# Minibinder mutants against a CXXC motif containing zinc binding protein

The target is a CXXC motif containing zinc binding protein from Mesangiospermae, possibly a single domain of it.

Target sequence: MVNFLLMITAELENLTNLQPQGGCDDPNFTYYFKLKCGNCGEVTQKETCVSLNETVPLPKGKGTTNLVQKCKFCGREGIVLMIPGRGRPLTLKTSESEKYAPLMVFDCRGIEPVDFAFGDGWKVESTKGTKFDCFDLSGGEYADYDENGGFPITVSNLRATFVVVK

Starting binder: NLPYAREYESNKAFFDSLVENGNLEKSILQKLAVSQALLIFRFVRDHEETGFNADDQALYDQMVSLLKAILKEIRQ

Here is the predicted structure of the unmutated complex.
Amino acid sequence: MVNFLLMITAELENLTNLQPQGGCDDPNFTYYFKLKCGNCGEVTQKETCVSLNETVPLPKGKGTTNLVQKCKFCGREGIVLMIPGRGRPLTLKTSESEKYAPLMVFDCRGIEPVDFAFGDGWKVESTKGTKFDCFDLSGGEYADYDENGGFPITVSNLRATFVVVK
Amino acid sequence: NLPYAREYESNKAFFDSLVENGNLEKSILQKLAVSQALLIFRFVRDHEETGFNADDQALYDQMVSLLKAILKEIRQ
């Protein structure tokens, strides 16, 4: 089993604290990514989606996990368990330093996550504290205007990576 | 201000064309909104030390007005 930490960054203008709408442990927030088979290396065509509140029975033994999927090419069984608690919002400071913020840990057996895709369900706040809620990043960017601050805001140049952690 | 005014006029012409032709796809409008917002950021940044004279303020107000018009179309 291998723990993969999803890390994200973006260019934030006049914004801080980019995160899932319900926070980093939002049980309803959906993560989209492809799966690479640990046996044959084949990558899925379609993105898989998982969330903390969506569970399935483990194939063997007692308990649940978030995803169970067989490789279509070699039959290797893959299991993904989400582990909340290590995420934090992407701050303006982190964004300006071109650094990444951690979002979610995926404990994977037989498969690994690749190619995270940004979907909907995000929130962010302006440097004046104005909230921008429930917006969609599937187009790769977002713009709005902060009437209280008197300035536009943008999220752009979205990037993500999975890193192996302990 | 001539490079900023040219880019503003290009964005405005594109927006007006989208409205005139009924091509109001949200993905296209969102990309235009980002382009317009980035233009505003560059304009403000490049005038940080000098501040805005009357011509600068007038152009800034036009750029913000266009951005708000684009965002209004996105929200419909």

All structures and effects here are computed rather than measured, with each outcome resting on a score for the predicted interface.

## Polar contacts around target E141 and D144

The first mutant is K31S/Y60H, and the modelled interface improves over the start. Binder K31 forms a salt bridge with target E141, which S31 replaces with a hydrogen bond. Binder Y60 hydrogen-bonds to the backbone of target G150, whereas H60 finds no consistent partner. These contacts don't explain the gain, and neither mutation can take sole credit. Both enter the working design.

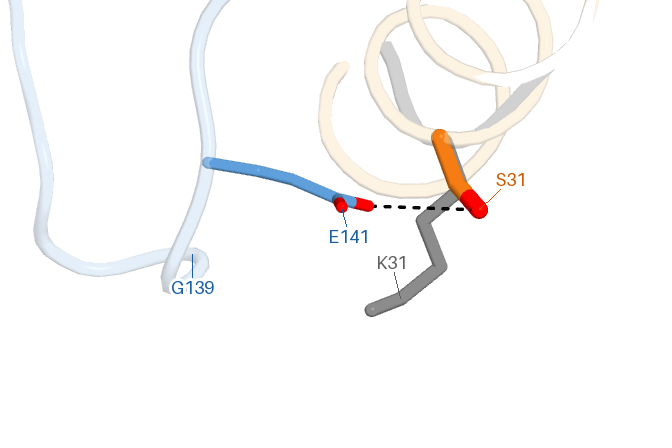
K31S beside target G139 and E141, with the old side chain in gray, the new one in orange and target residues in blue. In every panel, a dashed line is a polar contact in that particular model; a bond that most other predictions lack is treated as absent in the text.

With S31K/R75K, computed binding stays about level. The restored lysine at 31 only grazes target G139 and E141, while K75 keeps the salt bridge that R75 makes to target D144. Either positive side chain seems able to serve that aspartate. The working design retains S31 and R75.

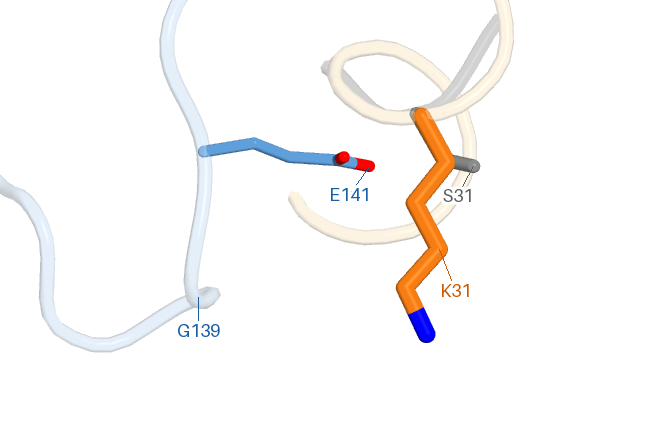
S31K, shown with target G139 and E141.

## Helix 2 facing target P152 and A143

A37M makes predicted binding far weaker. Binder A37 rests against target P152, and with methionine there the binder can no longer be placed with confidence. The likely reason is space: where a helix lies this close to a strand, a methyl group fits but a long side chain could force the two apart. The alanine stays.

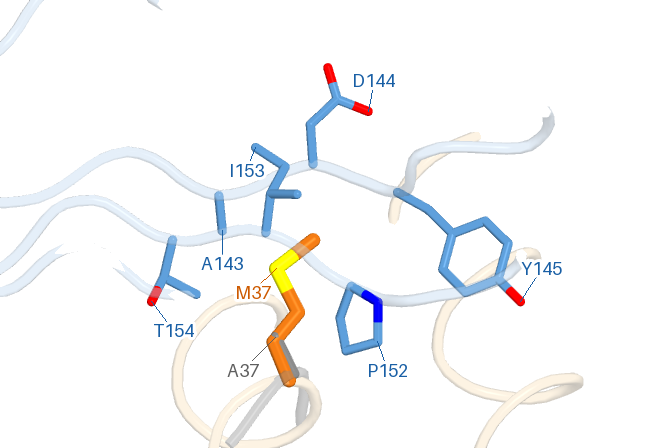
A37M among target A143, D144, Y145, P152, I153 and T154.

One helical turn earlier, A33R is predicted to destabilize the complex severely. Binder A33 only brushes target A143, yet the arginine mutant has no reliable binding arrangement. A light contact need not mean spare room, and arginine's bulk or charge may be hard to accommodate here. The mutation is dropped.

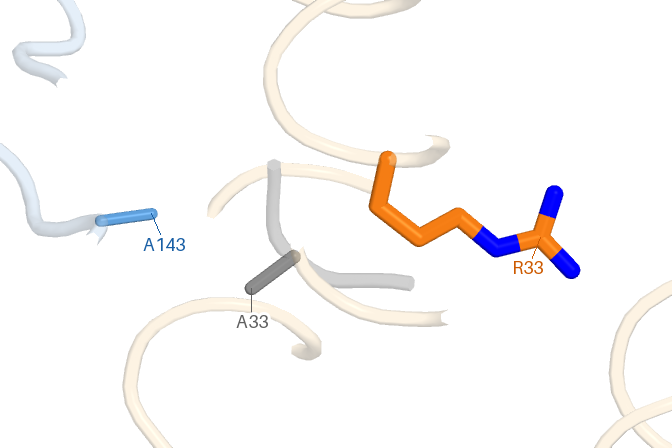
A33R next to target A143.

## Both helices along the target strands

On helix 3, K68V sends computed binding down. Binder K68 does two jobs, lying against target Y145 and pairing its charge with E147 in a target loop. Valine keeps the tyrosine contact but cannot form the salt bridge, which probably accounts for the loss. K68 is retained.

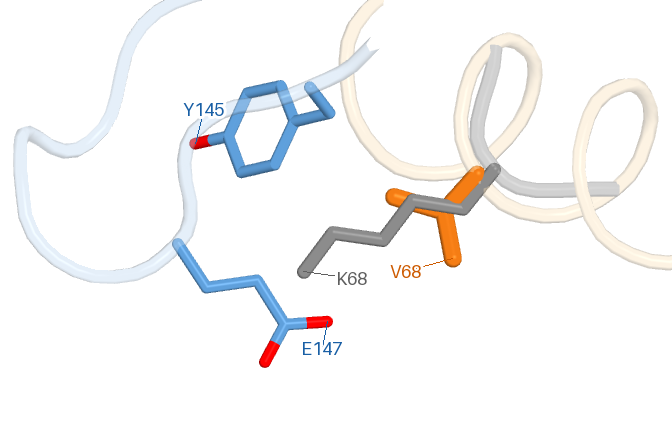
K68V with target Y145 and E147.

Back on helix 2, the mutant A37F/F41H is far inferior by the score. In the working design, A37 meets target P152 and F41 meets target E13, but the mutant's placement is too uncertain to assign contacts. Given A37M, crowding at 37 is the natural suspect, although a contribution from F41H cannot be excluded. Neither is kept.

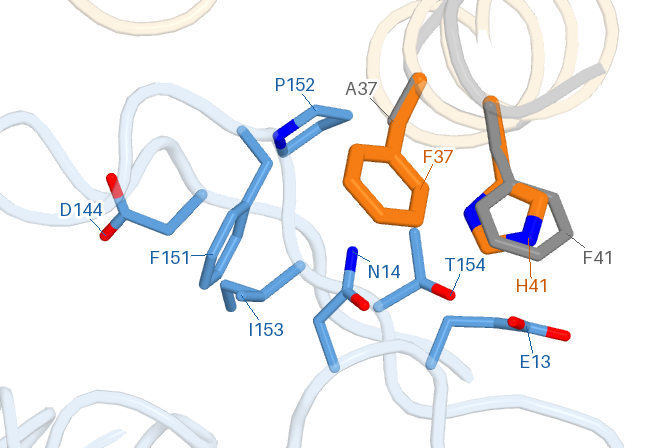
A37F/F41H laid onto the working design's pose, with target E13, N14, D144, F151, P152, I153 and T154.

With L71W, the modelled interface deteriorates sharply. Binder L71, on helix 3, nestles against target D144 and Y145, and tryptophan leaves the prediction without a trustworthy docking. The rigid indole is presumably too large for the space that leucine fills, so the mutant is set aside.

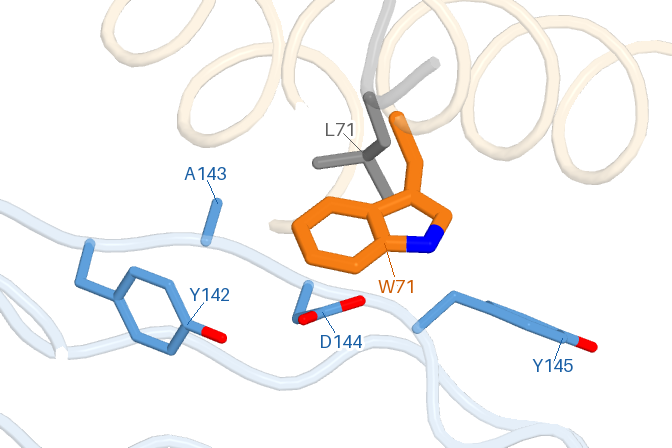
L71W alongside target Y142, A143, D144 and Y145.

At the same position, L71V leaves predicted binding essentially unchanged. Valine still touches target D144 but loses Y145, and the hydrogen bond from binder S31 to target E141 also disappears. Position 71 appears to tolerate a smaller side chain much more readily than a larger one. With no gain, the working design keeps leucine.

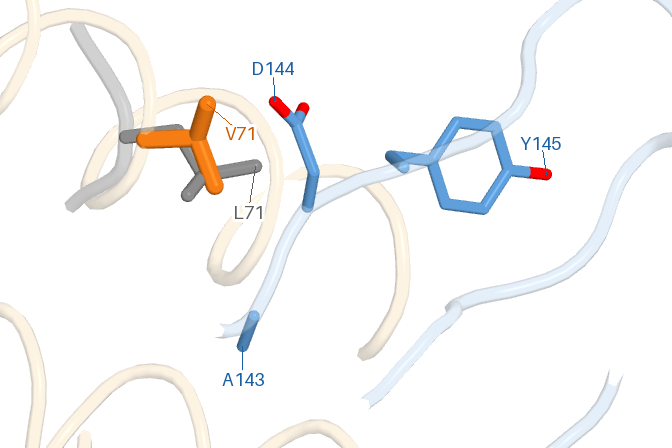
L71V beside target A143, D144 and Y145.

Near the end of helix 3, R75W gives weaker predicted binding. The salt bridge from binder R75 to target D144 is lost, and tryptophan makes only glancing contact with target Y142 and D144. Since the earlier mutant with lysine here holds level, positive charge seems more useful at this spot than a large surface. R75 remains.

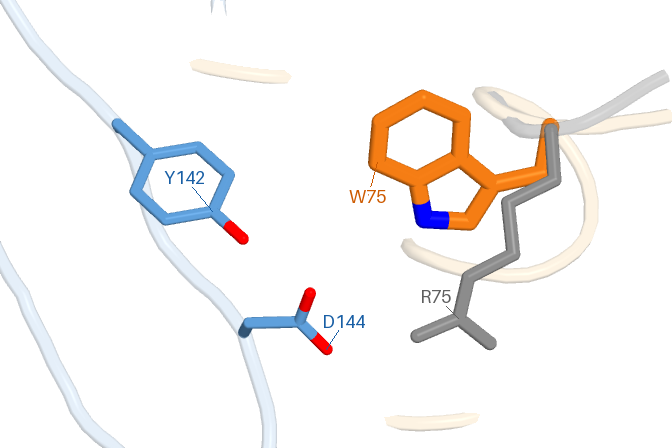
R75W near target Y142 and D144.

## Packing along target E141 to Y145

Q30M, on helix 2, is predicted to stabilize the complex. Binder Q30 lies against target Y142, while methionine reaches both Y142 and A143. A flexible nonpolar chain plausibly suits this ring and methyl group better than an amide does. Elsewhere, binder L38 gains contact with target T154, and binder S31 loses its hydrogen bond to target E141. M30 joins the working design.

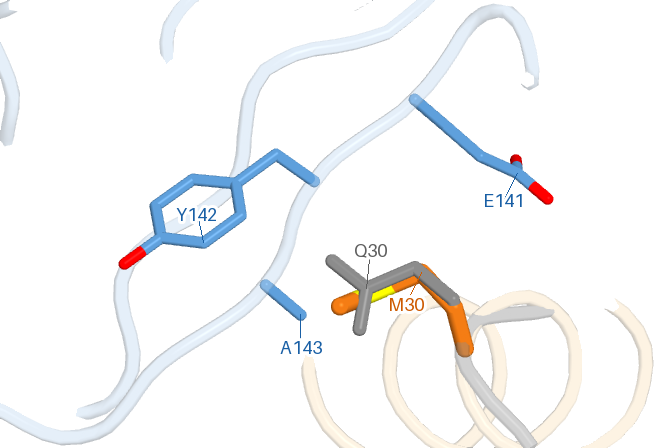
Q30M with target E141, Y142 and A143.

For M30R/V64I, computed binding goes down. Arginine gives up methionine's packing against target Y142 and A143 and merely skims E141, while binder I64 touches target Y145 just as valine does. Binder F41 picks up target P152, I153 and T154, and binder L38 loses T154. The lost packing at 30 is a reasonable explanation, but the two mutations are not tested separately. Both are discarded.

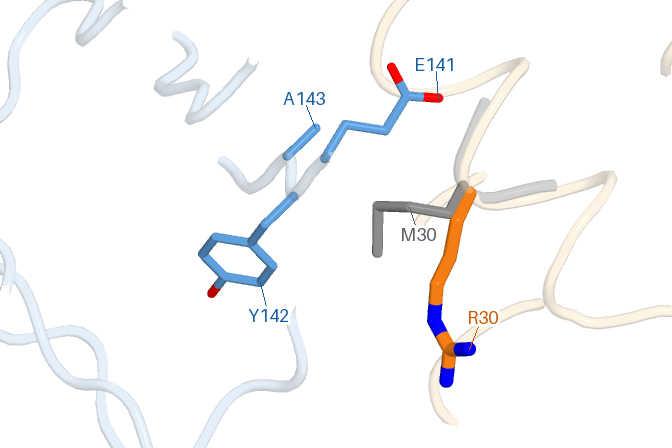
M30R, shown with target E141, Y142 and A143.

S31T is about even with the working design by the score. Threonine forms a hydrogen bond to target E141, which serine now hardly reaches. That bond seems to be worth little, perhaps because water can satisfy the same groups. Serine stays.

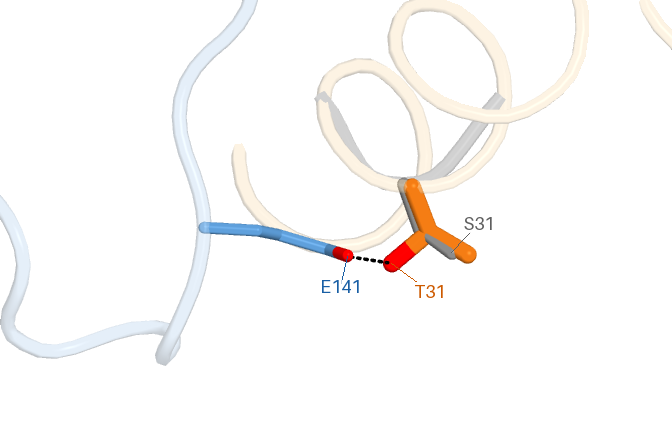
S31T next to target E141.

With S31K/V64W, predicted binding is much weaker. Binder K31 makes a salt bridge to target E141, and W64 extends valine's contact with target Y145 to G150, F151 and P152. However, binder L67 comes off target P152, and binder K68 loses its salt bridge to target E147. Lysine at 31 is tolerated in an earlier pair, so tryptophan displacing its neighbours is the likelier cause, though unproven. The working design takes neither mutation.

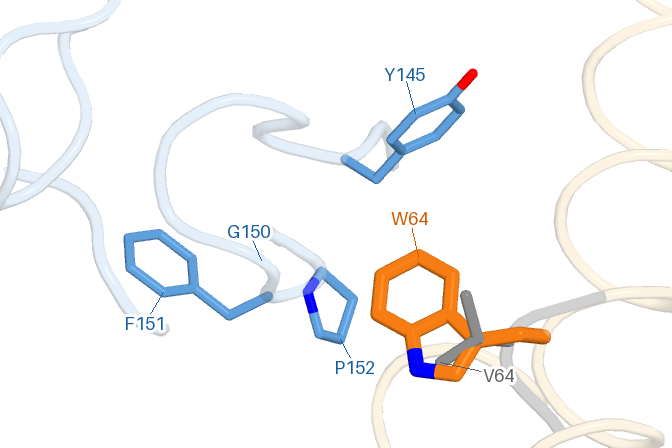
V64W among target Y145, G150, F151 and P152.

## Helix 2 facing target E11 and E13

L38K raises computed binding. Where binder L38 leans on target T154, lysine forms a salt bridge with target E11 and a hydrogen bond with target S156. This patch of the strands is polar and acidic, so a long side chain ending in an amine is probably a better match than a purely hydrophobic one. K38 is carried forward.

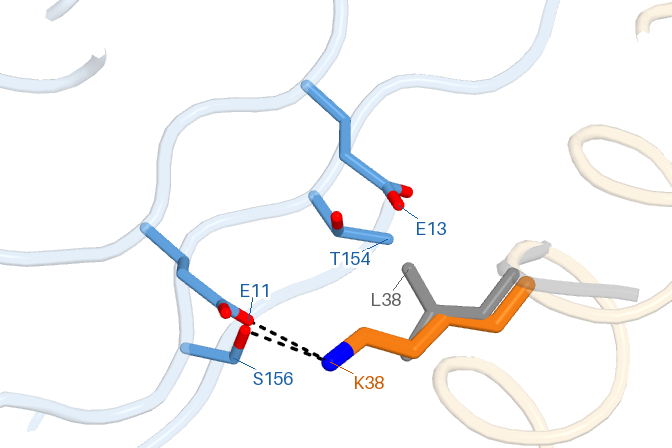
L38K with target E11, E13, T154 and S156.

One turn along, F41R makes no appreciable difference to predicted binding. Arginine rests against target E13 as phenylalanine does, without forming a salt bridge of its own, although binder K38 gains one to E13. The contacts leave unclear why that extra pairing brings no benefit. The working design keeps F41.

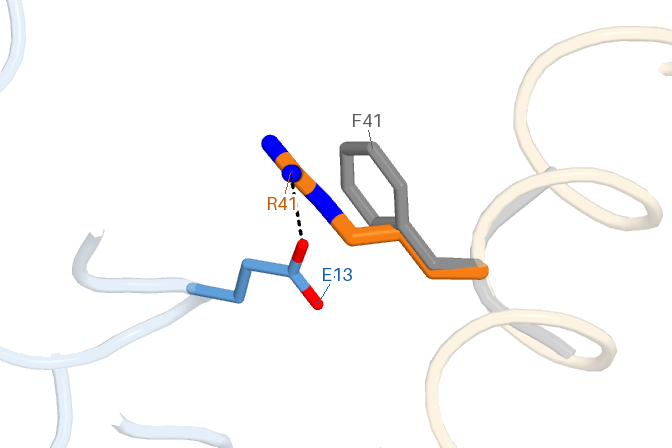
F41R beside target E13.

## The whole interface

The best design of the series carries Q30M/K31S/L38K/Y60H and is far superior to the start by the score, with a confidently predicted interface.

Its sequence: NLPYAREYESNKAFFDSLVENGNLEKSILMSLAVSQAKLIFRFVRDHEETGFNADDQALHDQMVSLLKAILKEIRQ

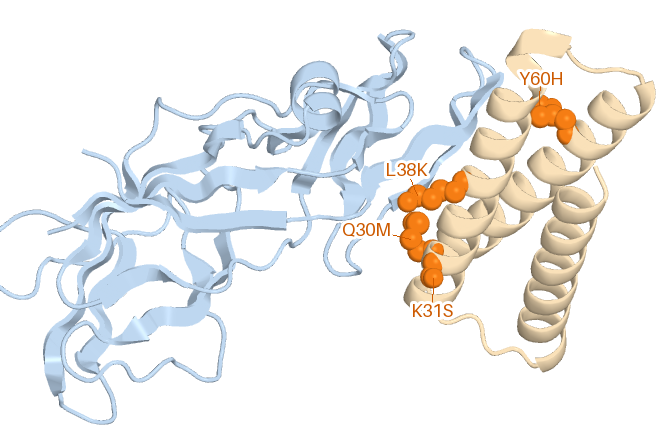
The whole complex, with the target in pale blue, the binder in pale orange and the side chains of Q30M/K31S/L38K/Y60H as orange spheres.

The predictions favor a binder that lays a snug nonpolar face across the target's strands. On helix 2, M30 and V34 cover target Y142 and A143, with methionine preferred over glutamine at 30. Binder A37 and I40 join L67 from helix 3 around target P152, while binder V64 and L71 meet target Y145. Alanine is the favored residue among those tried at 33 and 37, and a modest aliphatic side chain, leucine or valine, suits 71.

Around that face, the predictions favor long, positive side chains that reach the target's acids: lysine at 38 for E11 (and nearby S156), lysine at 68 for E147, and arginine or probably lysine at 75 for D144. Binder position 41 accepts phenylalanine or arginine, and position 31 appears permissive, with its bond to target E141 counting for little.

The main thing to avoid is added bulk at binder positions 33, 37 and 71, and probably 64, since every large predicted loss involves a much bigger side chain at one of them. Trading the charge at 68 or 75 for a hydrophobic group carries a smaller but clear predicted cost.